# Nanobody edits against a Flavobacteriales DUF721 domain-containing protein

The binder covers a mostly helical surface of a DUF721 domain-containing protein from Flavobacteriales, where leucines and isoleucines lie among charged and polar side chains.

Target sequence: MNKPDLRGISEILKVFKDPFRDKNAYKLGLVQNAWIEILGNQAFQKVRKFSLKGETLYVKCDSNSLRHELSMQKTRLVNAIQVKLGEEVNISEIILN

Starting nanobody (VHH): QVQLQESGGGLVQPGGSLRLSCAASGLTDSILIMGWFRQAPGKEREFVAMIRLIIGSTDYADSVKGRFTISRDNGKNTVYLQMDSLKPEDTAVYYCAAASYGSGPDLLPEEVDSWGQGTQVTVSS

This is the structural model for those sequences.
């Protein structure tokens, strides 16, 4: 199966829930899961890097067409990701590089 | 409220083709997936295909991969299911579905927010 599912990613994140580990990596894992559920695995495979600074998600993307398509729907994408994340992670904007 | 109306069902010979259409009205930005399920007599409703509405990525049940193609129009209000190389086991009522999210590579019936009324596809000689 070439498509990650929520259970597999969730199991990995549970292993990294030690309170003394880097919580930024945990939050990025939750964001990656939301991305895959909303946009699919193929779109995730075109992302070179996610990084989170404050409430801003930075997405470095190899595909000009994906970047363009997402830039036209940023508000819808941000809202959809935030709904999936609930109160655990706050994202107010996405920057597409 | 989202309303879904299917069309394009009918009787077709094995190896033939049909194209189903699902016209949606009242779509909100919170609806992120549209797709198709089917239900044969005496069986549970099963996932067939879905398309994710933000970028158009698709997923299919293994039983239809390579034979069925889900797509949408430029306005993103109509979803199609092109069904090629049809087999008798594809005989079913086909339902259009709309959902705000899914938890995996297929869509579960309980995740569906709105269903169409269904259109019959019969593959028989």
């Amino acid at each position: 199966m070439n498509k990650p599912d929520l259970r597999g990613i969730s199991e990995i994140l549970k292993v990294f829930k030690d309170p003394f580990r880097d919580k930024n990596a945990y939050k990025l894992g939750l964001v990656q899961n939301a991305w895959i559920e909303i946009l699919g695995n193929q779109a995730f495979q075109k992302v070179r890097k996610f990084s989170l600074k404050g409430e801003t998600l930075y997405v470095k993307c190899d595909s000009n067409s994906l970047r363009h398509e997402l830039s036209m729907q940023k508000t819808r994408l941000v809202n959809a990701i935030q709904v999936k994340l609930g109160e655990e992670v706050n994202i107010s904007e996405i920057i597409l590089n | 409220q989202v309303q879904l109306q299917e069309s394009g069902g009918g009787l077709v010979q094995p190896g033939g083709s049909l194209r189903l259409s699902c016209a949606a009205s009242g779509l909100t930005d919170s609806i992120l997936i549209m797709g198709w399920f089917r239900q044969a007599p005496g069986k549970e409703r099963e996932f067939v295909a879905m398309i994710r509405l933000i970028i158009g990525s698709t997923d299919y049940a293994d039983s239809v991969k390579g034979r069925f193609t889900i797509s949408r129009d430029n306005g993103k209000n109509t979803v199609y299911l092109q069904m090629d190389s049809l087999k008798p086991e594809d005989t079913a009522v086909y339902y259009c579905a709309a959902a705000s999210y899914g938890s995996g590579p297929d869509l579960l019936p309980e995740e569906v927010d709105s269903w169409g009324q269904g259109t019959q596809v019969t593959v028989s000689s």

Numbering is sequential along each chain and follows no antibody scheme. All structures and binding effects here are computed rather than measured, and may be mistaken.

At the start, the binder's CDR2 loop sets Ile54 and Ile55 against target leucines, including Leu39. CDR1 hydrogen-bonds through its backbone to target Arg76, and CDR3 reaches target Lys3 and Lys84. Each candidate is made from, and compared with, the incumbent, the best design so far.

## T28I, L32I and S57D

On this prediction, T28I, L32I and S57D would make binding weaker. Binder Thr28 and Leu32 only graze the target, while Ser57 hydrogen-bonds to the backbone of target Leu39, a role aspartate may fill poorly. The candidate has no reliable pose to check this against and is dropped.

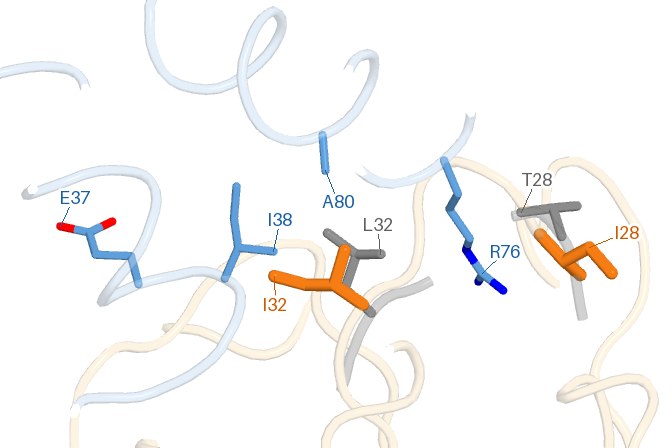
L32I and T28I near target Glu37, Ile38, Arg76 and Ala80, with old side chains gray, new ones orange and target residues blue. Throughout, dashed lines are the polar contacts of just the one model drawn; the discussion ignores those that don't recur across predictions.

## L53V, I55T and D59R

The expectation is that L53V, I55T and D59R weaken binding. Threonine brings a hydroxyl to where binder Ile55 meets target Leu39, Leu66 and Leu70, and D59R reverses a charge paired with target Lys3. Either could be costly, though the pose is uncertain. The starting design stays.

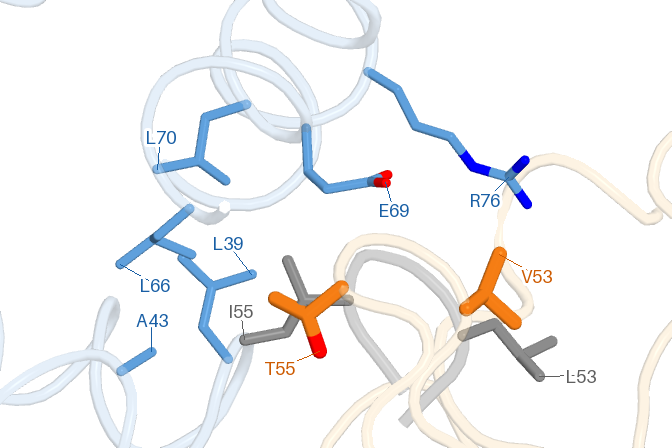
I55T and L53V near target Leu39, Leu66, Leu70 and Arg76.

## L32P, I54F and S103R

Predicted affinity following L32P, I54F and S103R increases over the incumbent's. Binder Phe54 keeps isoleucine's contacts and adds target Ile38 and Ala80, suggesting that the ring fills this hydrophobic patch more fully. Binder Pro32 rests against target Ile38, and Arg103 in CDR3 forms a salt bridge with target Glu37. Binder Arg52 and Gly102 gain hydrogen bonds to the target backbone as Ser57 loses its own. All three edits carry forward, with no way to divide the credit.

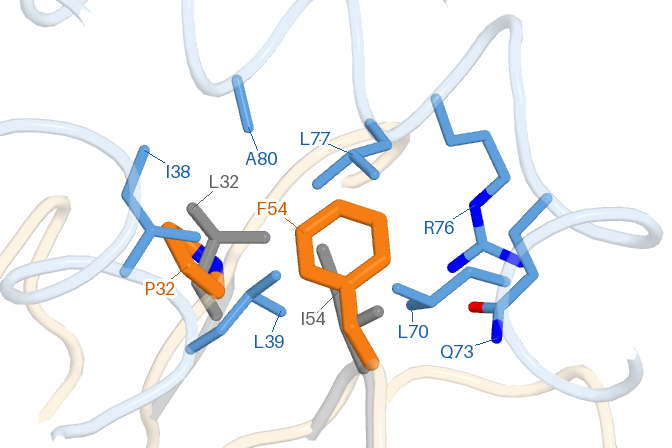
I54F and L32P near target Ile38, Leu39, Gln73, Arg76, Leu77 and Ala80.

## P32E, I33V and Y101V

As modelled, P32E, I33V and Y101V would make binding far weaker. P32E puts a charge beside hydrophobic target Ile38, and Y101V shortens a side chain lying against target Glu37 and Lys84. Both are plausible causes, but no dependable pose emerges. The incumbent holds.

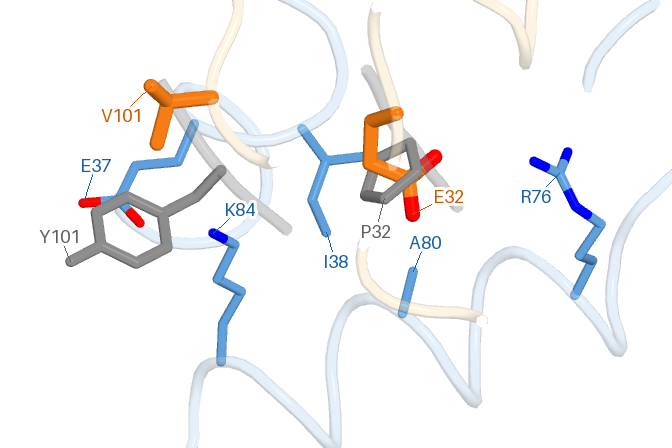
P32E and Y101V near target Glu37, Ile38 and Lys84.

## S57I, Y101F and G102R

S57I, Y101F and G102R are expected to weaken binding greatly. Binder Gly102 pairs backbone to backbone with target Glu37, a close approach that arginine might hinder. The pose is unresolved, the other edits may contribute, and none is kept.

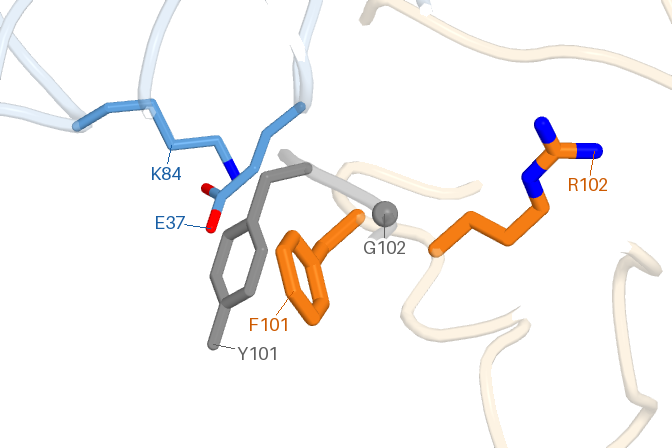
Y101F and G102R near target Glu37 and Lys84.

## R52T and Y101R

Computed affinity after R52T and Y101R falls sharply. Binder Arg52 hydrogen-bonds to the backbone of target Glu37 and Ile38 at a helix end, which threonine is probably too short to reach. Y101R also brings positive charge near target Lys84. The candidate cannot be placed reliably and is set aside.

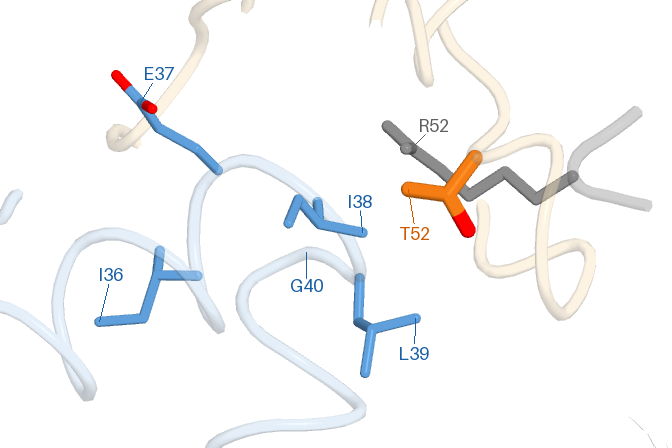
R52T near target Glu37, Ile38, Leu39 and Gly40.

## P32W, R52H and F54K

On this prediction, P32W, R52H and F54K would make binding much weaker. The binder gains bulk beside target Ile38, loses arginine's reach, and trades the ring in the hydrophobic patch for a charge. Without a trustworthy pose, all three remain suspects. The incumbent stays.

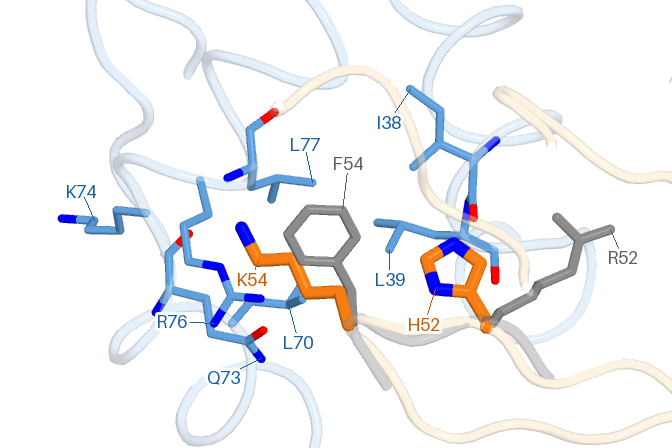
F54K and R52H laid onto the incumbent's pose, near target Ile38, Leu39, Gln73 and Leu77.

## R52E, S57N and R103E

The expectation is that R52E, S57N and R103E weaken binding severely. Two binder arginines near target Glu37 become acids, so repulsion and lost hydrogen bonds are likely causes, although the pose is undetermined. The edits are discarded.

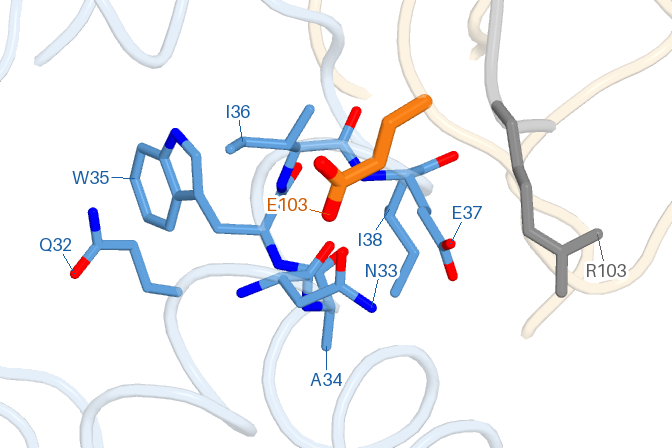
R103E laid onto the incumbent's pose, near target Asn33, Ile36 and Glu37.

## S30E and S57I

Predicted affinity following S30E and S57I drops far below the incumbent's. Binder Ser30 sits against target Ala80, where glutamate may be too large, while Ser57 only brushes target Leu39. No firm pose clarifies the loss, and neither edit is kept.

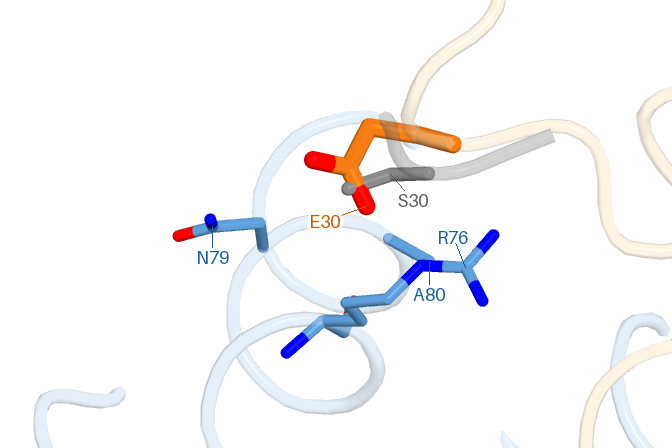
S30E near target Arg76, Asn79 and Ala80.

## I33K, Y101G and L108R

As modelled, I33K, Y101G and L108R would make binding far stronger. Binder Lys33 hydrogen-bonds to the backbone of target Glu37, Gly101 gives up most of tyrosine's packing, and position 108 has no lasting contact before or after. The pose shifts: binder Asp29 gains a salt bridge to target Arg76 and Ser30 meets target Val83, while binder Arg52 and Gly102 lose their hydrogen bonds to the target backbone.

These trades do not clearly explain so large a gain, though removing the tyrosine may let the loops settle better. All three edits carry forward.

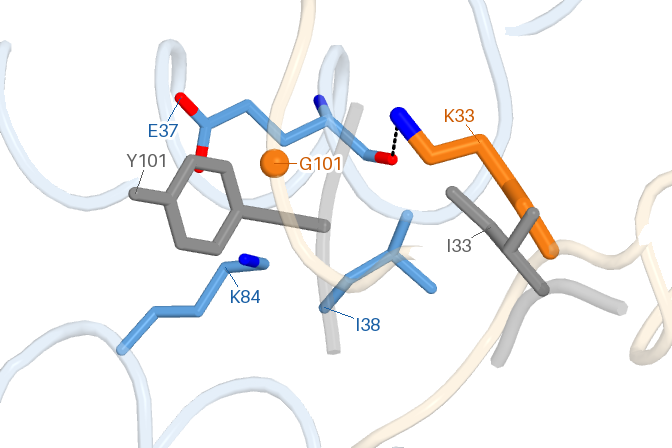
Y101G and I33K near target Glu37, Ile38 and Lys84.

## K33V and D106P

K33V and D106P are expected to strengthen binding. Binder Val33 gives up lysine's hydrogen bond to the backbone of target Glu37, and binder Arg52 regains one there, so the two basic side chains may have been competing. Binder Asp29 swaps its salt bridge with target Arg76 for a backbone hydrogen bond, and Ser30 returns to target Ala80. Pro106 makes no persistent contact but might stiffen CDR3. This candidate becomes the incumbent.

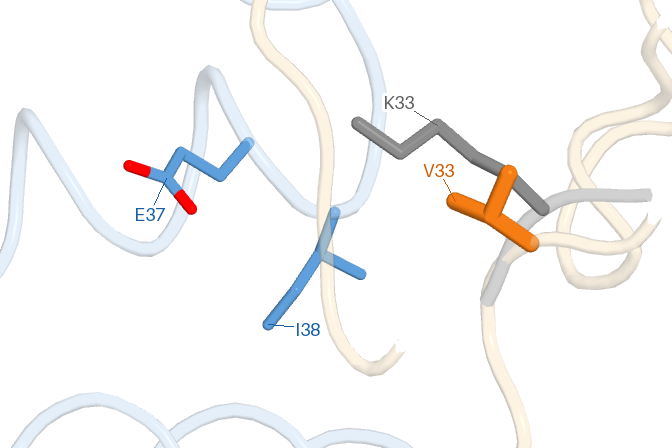
K33V near target Glu37 and Ile38.

## V33I, R52S and R103N

Computed affinity after V33I, R52S and R103N decreases steeply. In the incumbent, Arg103 hydrogen-bonds to target Asn33 and lies along target Ile36 and Glu37. Shorter side chains probably cannot replace either arginine, though the pose is unclear. The candidate is dropped.

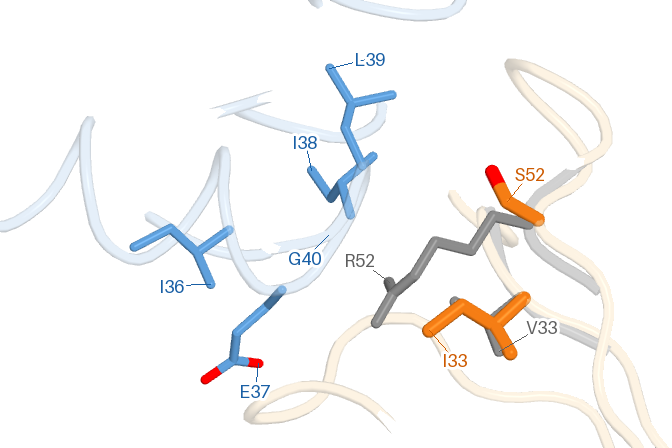
R52S and V33I laid onto the incumbent's pose, near target Glu37, Ile38 and Leu39.

## G101Q and G102K

On this prediction, G101Q and G102K would make binding much weaker. Replacing both binder glycines may crowd CDR3 or restrict the shape that pairs its backbone with target Glu37. No convincing pose results, and the glycines stay.

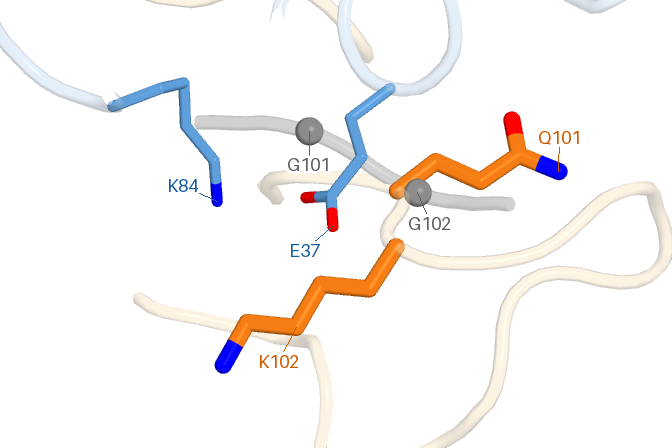
G102K and G101Q laid onto the incumbent's pose, near target Glu37 and Lys84.

## S30R, G101Y and R103V

The expectation is that S30R, G101Y and R103V weaken binding greatly. S30R puts a like charge beside target Arg76, G101Y restores bulk, and valine's side chain cannot hydrogen-bond to target Asn33. The pose is unreliable and these possible causes cannot be separated. The incumbent holds.

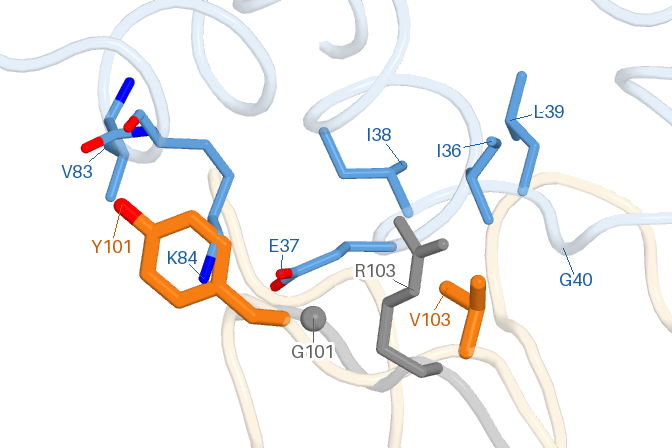
R103V and G101Y laid onto the incumbent's pose, near target Ile36, Glu37 and Lys84.

## P32Y and F54Q

Predicted affinity following P32Y and F54Q falls a long way. Polar glutamine is probably a poor substitute for binder Phe54 among target Ile38, Leu39 and Leu77, and tyrosine may not fit proline's space. The candidate has no settled pose and is set aside.

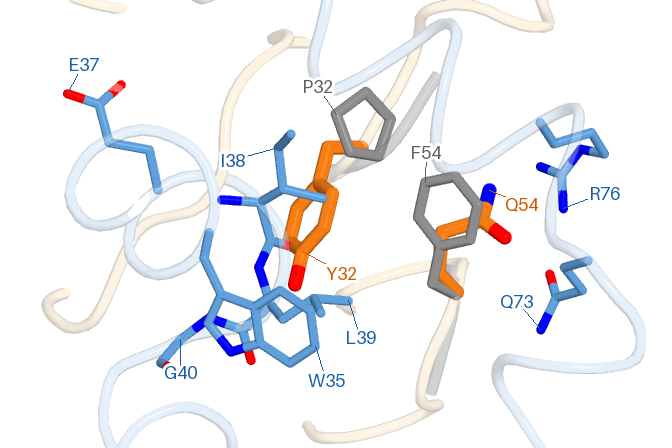
F54Q and P32Y laid onto the incumbent's pose, near target Ile38, Leu39, Gln73 and Arg76.

## P32L, R52K and G101H

As modelled, P32L, R52K and G101H would make binding far weaker. Lysine keeps the charge of binder Arg52 but lacks the branched head that can bridge neighbouring backbone carbonyls. With the pose uncertain, added bulk at binder positions 32 and 101 could equally be responsible. Nothing carries forward.

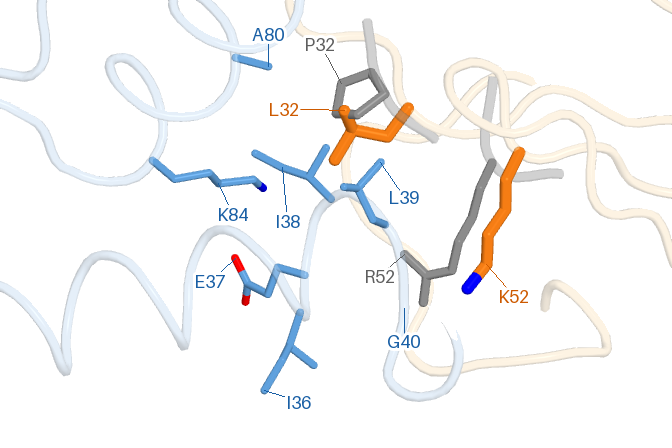
R52K and P32L near target Glu37, Ile38, Leu39 and Ala80.

## I55V and G102E

I55V and G102E are expected to weaken binding sharply. Binder Val55 only skims target Leu39, where isoleucine packs. Binder Glu102 keeps the backbone bond to target Glu37 but may repel its side chain. The pose shifts, and binder Arg52 and Arg103 lose their hydrogen bonds to the target. The incumbent stays.

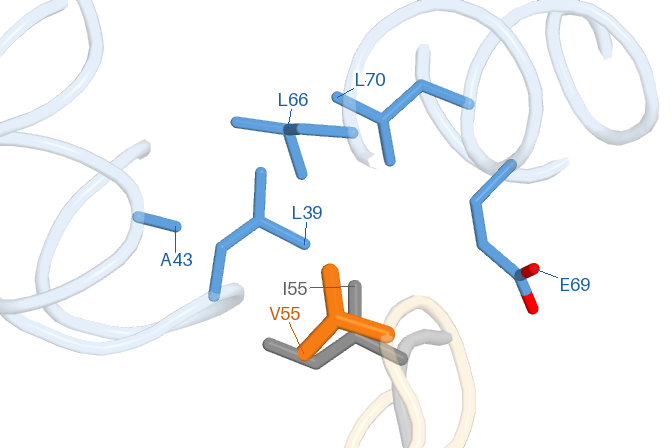
I55V near target Leu39, Leu66, Glu69 and Leu70.

## The resulting design

The best design overall comes from the K33V and D106P candidate and is predicted to bind far better than the start, with a confidently modelled interface. Its net edits are L32P, I33V, I54F, Y101G, S103R, D106P and L108R.

Final sequence: QVQLQESGGGLVQPGGSLRLSCAASGLTDSIPVMGWFRQAPGKEREFVAMIRLFIGSTDYADSVKGRFTISRDNGKNTVYLQMDSLKPEDTAVYYCAAASGGRGPPLRPEEVDSWGQGTQVTVSS

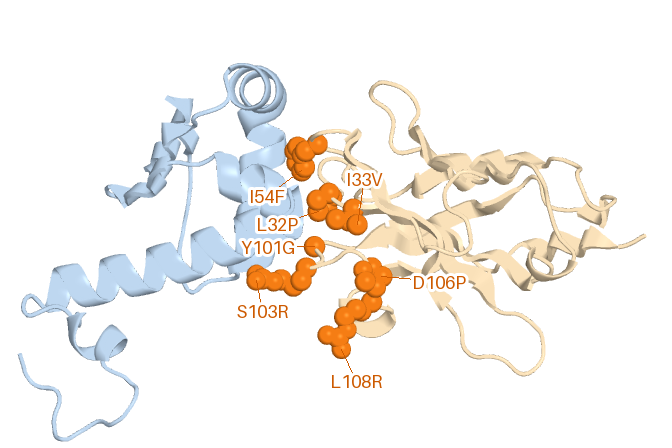
The whole final complex, with the target pale blue, the binder pale orange and side chains that differ from the start as orange spheres.

## What the target wants from a binder

Because every candidate combines edits, preferences at single positions are inferences. The predictions favor hydrophobic CDR2 side chains, Phe54 and Ile55, over the patch around target Leu39. They also favor binder Arg52 and Arg103 along the helix carrying target Glu37, with binder Gly102 pairing to its backbone. Compact residues suit the binder's surrounding positions: Ser30, Pro32 and Gly101. The backbone of binder Asp29 holds target Arg76, and binder Ser100 hydrogen-bonds to target Lys84.

The predictions disfavor polar or smaller residues at binder positions 54 and 55, acids near target Glu37, replacement of Arg52 or Arg103, and bulky side chains at binder positions 30, 32, 101 and 102.